# Fitting a helical minibinder to an Aha1-like domain

The surface this binder covers is built from helices and loops. A proline and a leucine form a nonpolar patch, with acidic side chains and exposed backbone nearby. It belongs to a Bacteroidota protein, the Activator of Hsp90 ATPase homologue 1/2-like C-terminal domain-containing protein.

Target sequence: MTIPLNSPVEKVFGALTNDIPLWWTEMFEGISNKQGESFTIHFGESVFKQFRVQELEPNTKAVWYVEDSLLDIPSLENKKEWIGTTIIWEIIKKNNDTELQLTHMGLQPDVECYQICSDGWRQFTASLKSYVETGVGTPYLNSHEATTEITQ

Starting binder, 94 residues: SLEEVERAIAEVRSEMRETRRQYEKAAALKNAYSELYAEAKASGGGDSDEAEALARIVEFYARIAEHKRREFLELVRELQDLKEERRELRRAAQ

The predicted pose of the binder on its target:
Amino acid sequence: MTIPLNSPVEKVFGALTNDIPLWWTEMFEGISNKQGESFTIHFGESVFKQFRVQELEPNTKAVWYVEDSLLDIPSLENKKEWIGTTIIWEIIKKNNDTELQLTHMGLQPDVECYQICSDGWRQFTASLKSYVETGVGTPYLNSHEATTEITQ
Amino acid sequence: SLEEVERAIAEVRSEMRETRRQYEKAAALKNAYSELYAEAKASGGGDSDEAEALARIVEFYARIAEHKRREFLELVRELQDLKEERRELRRAAQ
Repeated sequence: MTIPLNSPVEKVFGALTNDIPLWWTEMFEGISNKQGESFTIHFGESVFKQFRVQELEPNTKAVWYVEDSLLDIPSLENKKEWIGTTIIWEIIKKNNDTELQLTHMGLQPDVECYQICSDGWRQFTASLKSYVETGVGTPYLNSHEATTEITQ
Repeated sequence: SLEEVERAIAEVRSEMRETRRQYEKAAALKNAYSELYAEAKASGGGDSDEAEALARIVEFYARIAEHKRREFLELVRELQDLKEERRELRRAAQ
């Protein structure tokens, strides 16, 4: 997935390493800006994902290894398909802007959750784009008022 | 006590909602004045008193937005600390 961003690479890297609660989900814990550390995100009580920050190259690359995951969604039999997959963000400078490349290694069309997870990536990469371009994202909120939001 | 922690969690959630609102308002104002600044520079050749005044307004809202962004992220950390304390208290009560 390739996403053009009207924002400098430094801001994009900062969003991926420091600002996850502002574009992805407010239900965040841990450390996302230091290689070897782990962070966890939640979407309510029934969905979580725990990542190890496997690689960070300033303003160029972030790699997250999925250490643990649960997608407790009634339509899914396999609720743990993210475990052992790897998320690769490549940040490419384009003049004063950025081309962001997202690769989710191990998430392919034949896994059960592929469509739900792909829809989630489309939603939250749009949130990331809005955040880095305008300052305002659309993360999953830590309130019960967000009953119509898509979980990832 | 568990009651005290639950109240603190509710308070931090309320503070997060208000801080997010203030951040979004400041960011929107910064963006709006940035557009006016760009228009004034194009019209006046970049050196007008109007462009200078608009640049100061942009900076003012940019600073407010940055303070609120940091405050919000600190509240996220506080909420997680409180949720861990709640988890410990719930375990001790079982």

The binder's second helix lies across the target's Pro21 and Leu22, while its first meets the target's Glu26 and the stretch from Thr134 to Leu141. All structures here, like all gains, losses and unchanged outcomes, are computed estimates rather than measurements. Each step makes substitutions in the reference, meaning the best binder so far, and is compared with it.

## Step 1: glutamine in place of Arg13, glutamate in place of Ala27

On the binder's first helix, Arg13 grazes the target's Asn142, and Ala27 its Thr134 and Val136. The modelled interface holds about level, so the starting design remains the reference. Gln13 is just as marginal, while Glu27 rests against the target's Gly135, apparently to little effect.

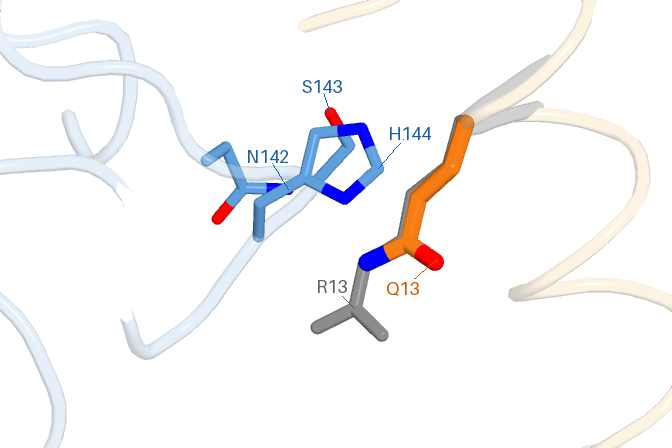
Glutamine (orange) in place of Arg13 (gray), with the target's Asn142, Ser143 and His144 in blue. Throughout, dashed lines are the polar contacts of just the one model drawn; a bond that most other predictions lack is treated as absent in the text.

## Step 2: methionine in place of Arg13, valine in place of Leu73

Binder Arg13 only brushes the target's Asn142, whereas Leu73, on the second helix, covers its Pro21 and Leu22. The pair is predicted to diminish binding greatly and is dropped. Met13 settles against Asn142, but Val73 scarcely reaches the target's Asn18 and Leu22, and binder Phe72 loses Pro21. Valine may be too short for the patch, though its effect is not isolated.

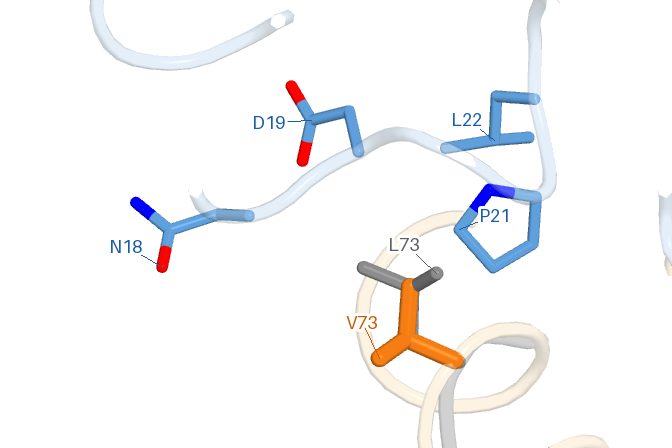
Valine in place of Leu73, with the target's Asn18, Asp19, Pro21 and Leu22.

## Step 3: glutamine in place of Lys83

Late in the binder's second helix, Lys83 hydrogen-bonds to the target's Asn142. With glutamine the design is less likely to bind, by the model, so lysine stays. Gln83 finds no lasting partner, although binder Asn31 gains packing against the target's Thr134. Lysine's reach or its charged tip probably matters here.

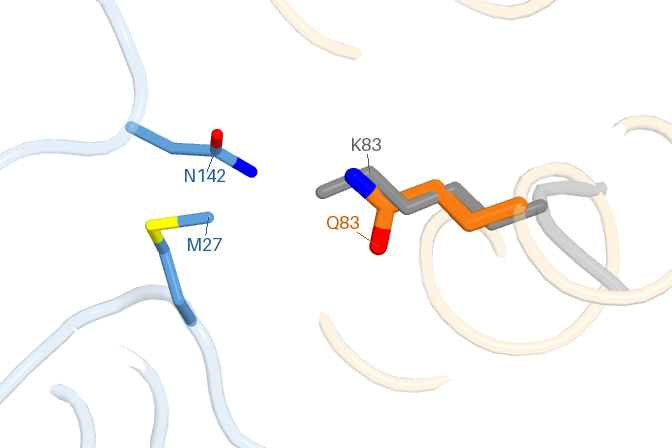
Glutamine in place of Lys83, with the target's Met27 and Asn142.

## Step 4: serine in place of Leu79

One turn earlier, binder Leu79 makes glancing contact with the target's Asn142. Serine leaves predicted binding essentially unchanged and is not adopted. Its hydroxyl does hydrogen-bond to Asn142, but such a bond may merely replace one with water.

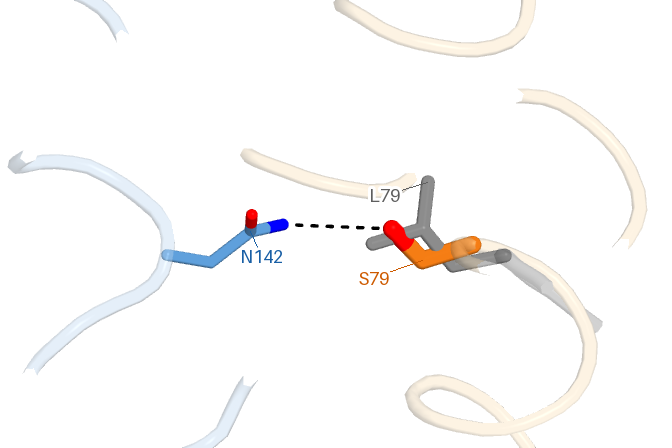
Serine in place of Leu79, with the target's Asn142.

## Step 5: alanine in place of Phe72

The ring of Phe72, on the binder's second helix, lies against the target's Pro21, Leu22 and Glu26. With alanine the modelled interface deteriorates sharply, and the reference stands. The binder can no longer be placed reliably, which suggests that a methyl group cannot replace the ring as an anchor.

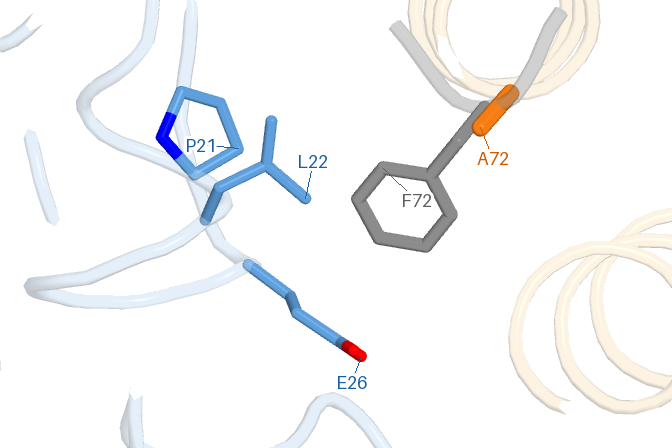
Alanine in place of Phe72, overlaid on the earlier pose, with the target's Pro21, Leu22 and Glu26.

## Step 6: tryptophan in place of Tyr23

Tyr23, on the binder's first helix, touches the target's Gly135 and hydrogen-bonds to its backbone. Tryptophan is predicted to diminish binding, so tyrosine remains. The larger ring meets the target's Leu22 and Tyr131 but lacks that bond. Binder Met16 and Phe72 also lose the target's Glu26 and Pro21, respectively, so the bulk may unsettle nearby packing.

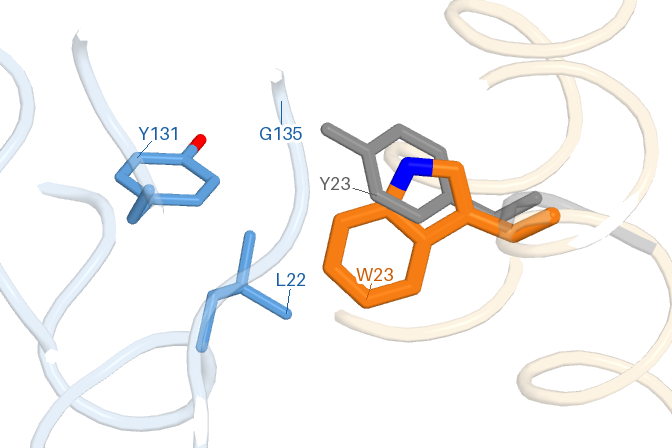
Tryptophan in place of Tyr23, with the target's Leu22, Tyr131 and Gly135.

## Step 7: glutamate in place of Tyr23, methionine in place of Phe72

Binder Tyr23 holds the target's Gly135, and Phe72 its Pro21, Leu22 and Glu26. By the model, this variant is far less likely to bind, and it is discarded. The binder shifts, leaving Glu23 without a stable partner and Met72 against the target's Leu141. Its links to the target's Val136, Thr134 and Asp19 break too. The rings may help seat the helices, but their roles cannot be separated here.

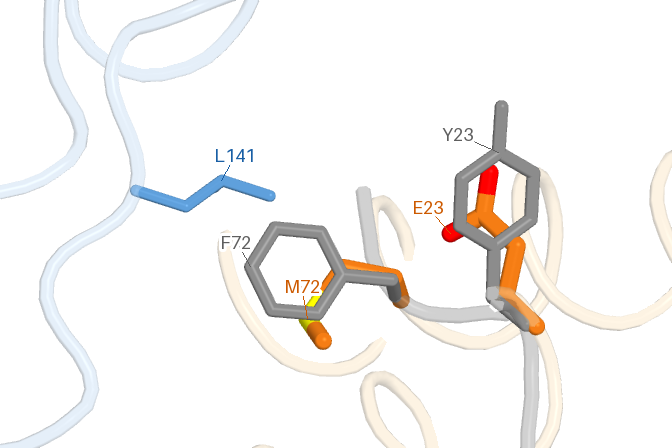
Methionine in place of Phe72 and glutamate in place of Tyr23, with the target's Leu141 and the old binder overlaid on the new pose.

## Step 8: asparagine in place of both Arg20 and Leu79

Arg20, on the binder's first helix, forms a salt bridge with the target's Glu26 and leans on its Leu141. Binder Leu79 skims the target's Asn142. The modelled interface deteriorates severely, and neither substitution is kept. No dependable placement emerges. Losing the salt bridge is a plausible cause, since asparagine is short and neutral, but Asn79 may contribute.

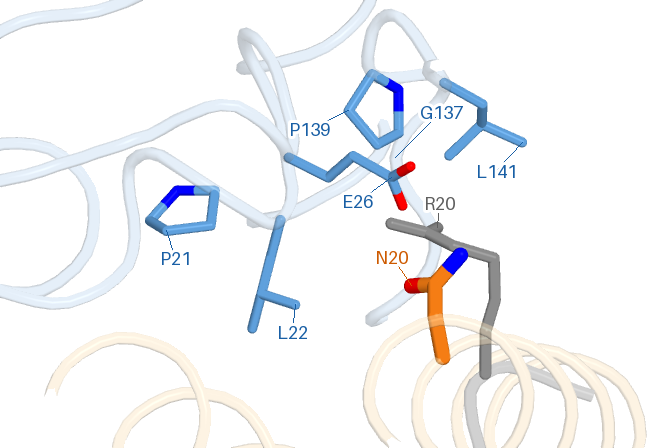
Asparagine in place of Arg20, with target residues including Glu26, Pro139 and Leu141.

## Step 9: tyrosine in place of Phe72, methionine in place of Leu79

Binder Phe72 spans the target's Pro21, Leu22 and Glu26, while Leu79 just reaches its Asn142. Together the substitutions are predicted to boost binding, and both enter the reference. Tyr72 keeps the nonpolar contacts and hydrogen-bonds to Glu26. Met79 has no persistent contact, while binder Arg13 now packs against Asn142. A hydroxyl-bearing ring seems suited to a nonpolar patch beside an acid, although the gain belongs to the pair.

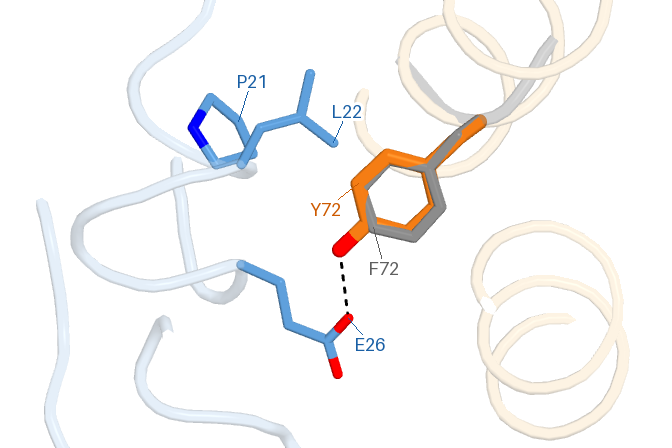
Tyrosine in place of Phe72, with the target's Pro21, Leu22 and Glu26.

## Step 10: lysine in place of Met16

Met16, on the binder's first helix, rests against the target's Glu26. Lysine makes the design less likely to bind, by the model, and is set aside. It forms salt bridges with the target's Glu26 and Glu145, but binder Arg13, Tyr72 and Val76 lose their packing against the target's Asn142, Pro21 and Phe28, respectively. The charge pairs apparently fail to repay those losses.

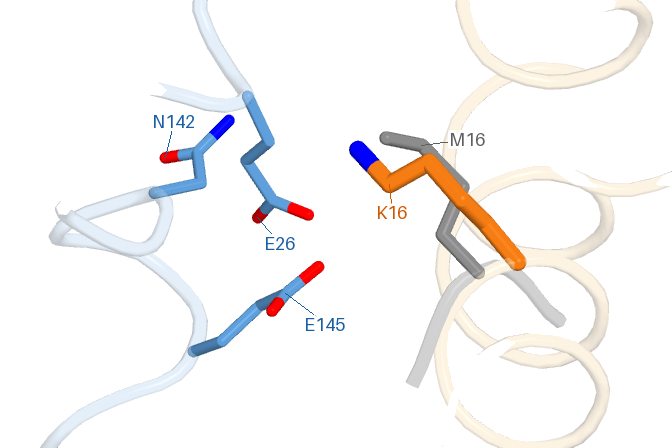
Lysine in place of Met16, with the target's Glu26, Asn142 and Glu145.

## Step 11: proline in place of Arg20

Binder Arg20 pairs with the target's Glu26 and touches its Leu141. Predicted binding diminishes steeply with proline, so arginine stays. The binder docks differently, with Pro20 against the target's Met105 and Gly106. Proline removes both the charge and a backbone hydrogen-bond donor that supports the helix, and either loss could matter.

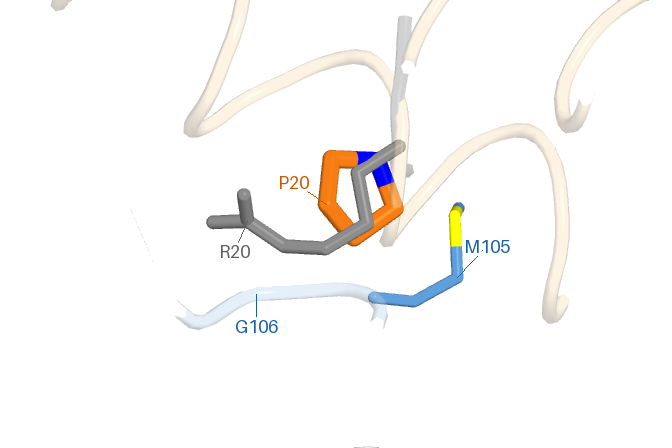
Proline in place of Arg20, with the target's Met105 and Gly106 and the old binder overlaid on the new pose.

## Step 12: histidine in place of Phe60

Phe60, on the binder's second helix, has no regular contact with the target. The modelled interface fares about the same, and the reference is retained. His60 also stays clear of the target, which probably explains the tolerance, although binder Val76 loses the target's Phe28.

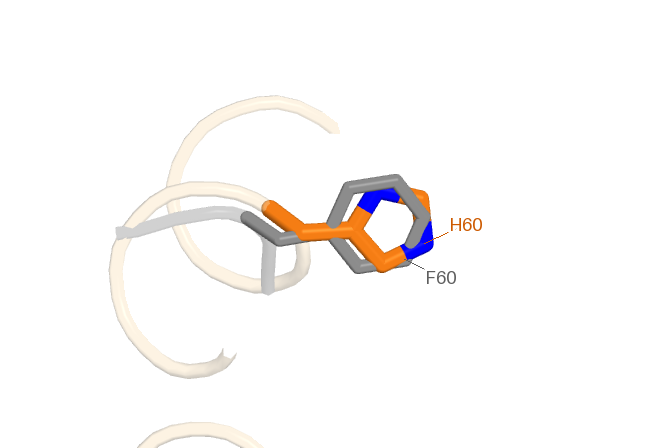
Histidine in place of Phe60, with no target residue near enough to draw.

## Step 13: glutamine in place of Tyr23, aspartate in place of Glu24

Binder Tyr23 bonds to the backbone of the target's Gly135, and neighbouring Glu24 lies against its Val136. The model makes this variant much less likely to bind, and it goes no further. The binder takes another pose, with neither new residue keeping hold of the target. Both are shorter, so either may fall short of the loop.

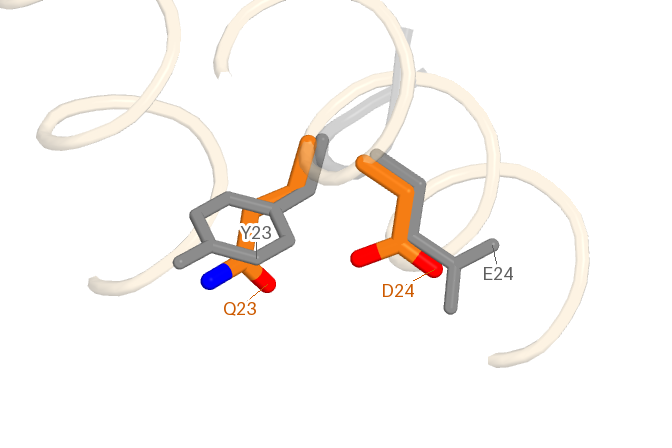
Glutamine in place of Tyr23 and aspartate in place of Glu24, with the old binder overlaid on the new pose and no target residue near enough to draw.

## Step 14: histidine in place of Met16

The flexible chain of binder Met16 contacts the target's Glu26. With histidine the modelled interface deteriorates greatly, so methionine remains. His16 still touches Glu26, and the contacts do not explain the loss.

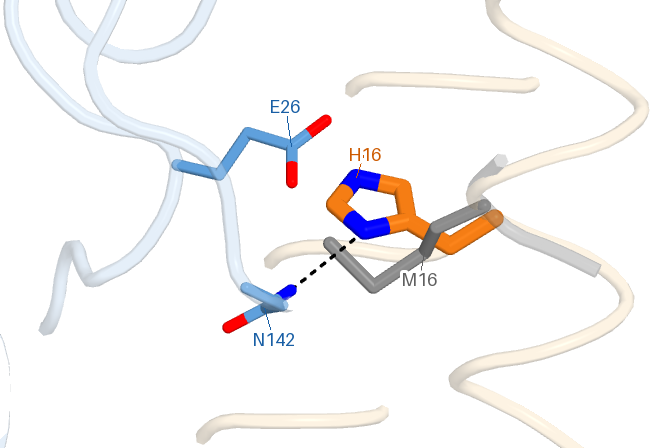
Histidine in place of Met16, with the target's Glu26 and Asn142.

## Step 15: tryptophan in place of Arg20, histidine in place of Tyr72

Binder Arg20 and Tyr72 both engage the target's Glu26, and between them cover its Leu141, Pro21 and Leu22. These substitutions are predicted to diminish binding drastically and are dropped. The binder's position becomes uncertain, perhaps because Glu26 loses both partners at once, but neither substitution can be singled out.

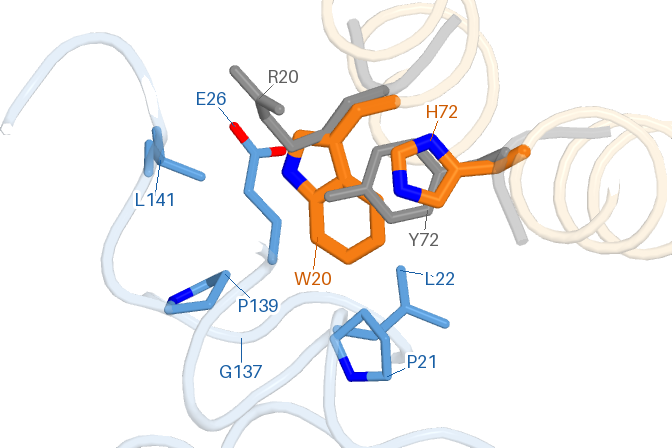
Tryptophan in place of Arg20 and histidine in place of Tyr72, overlaid on the earlier pose, with target residues including Pro21, Leu22, Glu26 and Leu141.

## Step 16: alanine in place of Gln80

In the reference, Gln80 on the second helix touches the target's Glu29 and hydrogen-bonds to the backbone of its Gly30. With alanine the modelled interface improves, giving a new reference. Ala80 still meets Glu29, but the hydrogen bond is gone and binder Tyr72 loses the target's Pro21. These contacts do not explain the gain, though alanine's small size and preference for helices might.

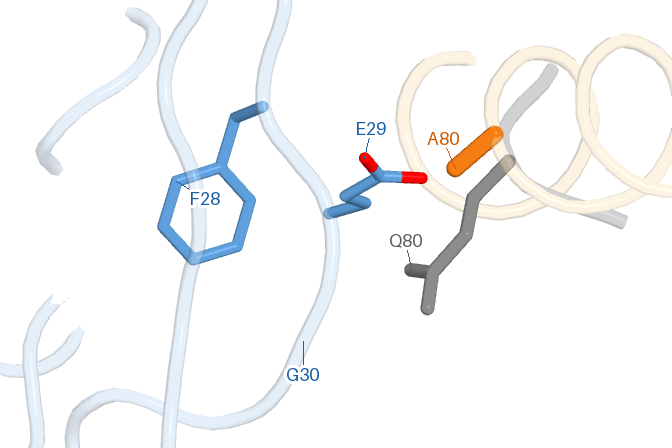
Alanine in place of Gln80, with the target's Phe28, Glu29 and Gly30.

## What this target wants from a binder

The best design carries tyrosine in place of Phe72, methionine in place of Leu79 and alanine in place of Gln80. By the model it is far more likely to bind than the start, and its interface is predicted with confidence.

Final sequence: SLEEVERAIAEVRSEMRETRRQYEKAAALKNAYSELYAEAKASGGGDSDEAEALARIVEFYARIAEHKRREYLELVREMADLKEERRELRRAAQ

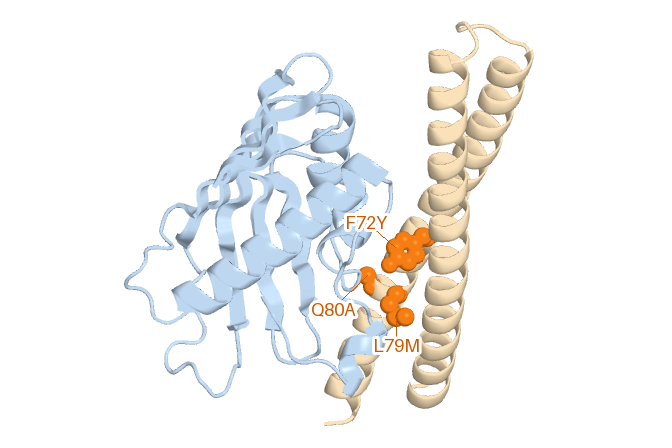
The final complex, with the target pale blue, the binder pale orange and the substituted Tyr72, Met79 and Ala80 as orange spheres.

On the binder's second helix, the predictions favor an aromatic ring at 72 and leucine at 73, together covering the target's Pro21 and Leu22. Tyr72, tested alongside Met79, also bonds to the target's Glu26. Alanine is preferred to glutamine at 80, and lysine to glutamine at 83.

On the first helix, they favor methionine at 16 and arginine at 20 against the target's Glu26, and tyrosine at 23 reaching the backbone of its Gly135. Around this core, the final model pairs binder Arg69 with target Asp19, binder Arg87 with target Glu29, and binder Arg13 and Lys83 with target Glu145.

The predictions disfavor removing the ring at 72, proline at 20, tryptophan at 23, and lysine or histidine at 16. Shorter side chains at 23, 24 and 73 also fare poorly, though only tested in pairs. An added hydrogen bond or salt bridge does not by itself ensure better predicted binding, especially when existing packing is lost.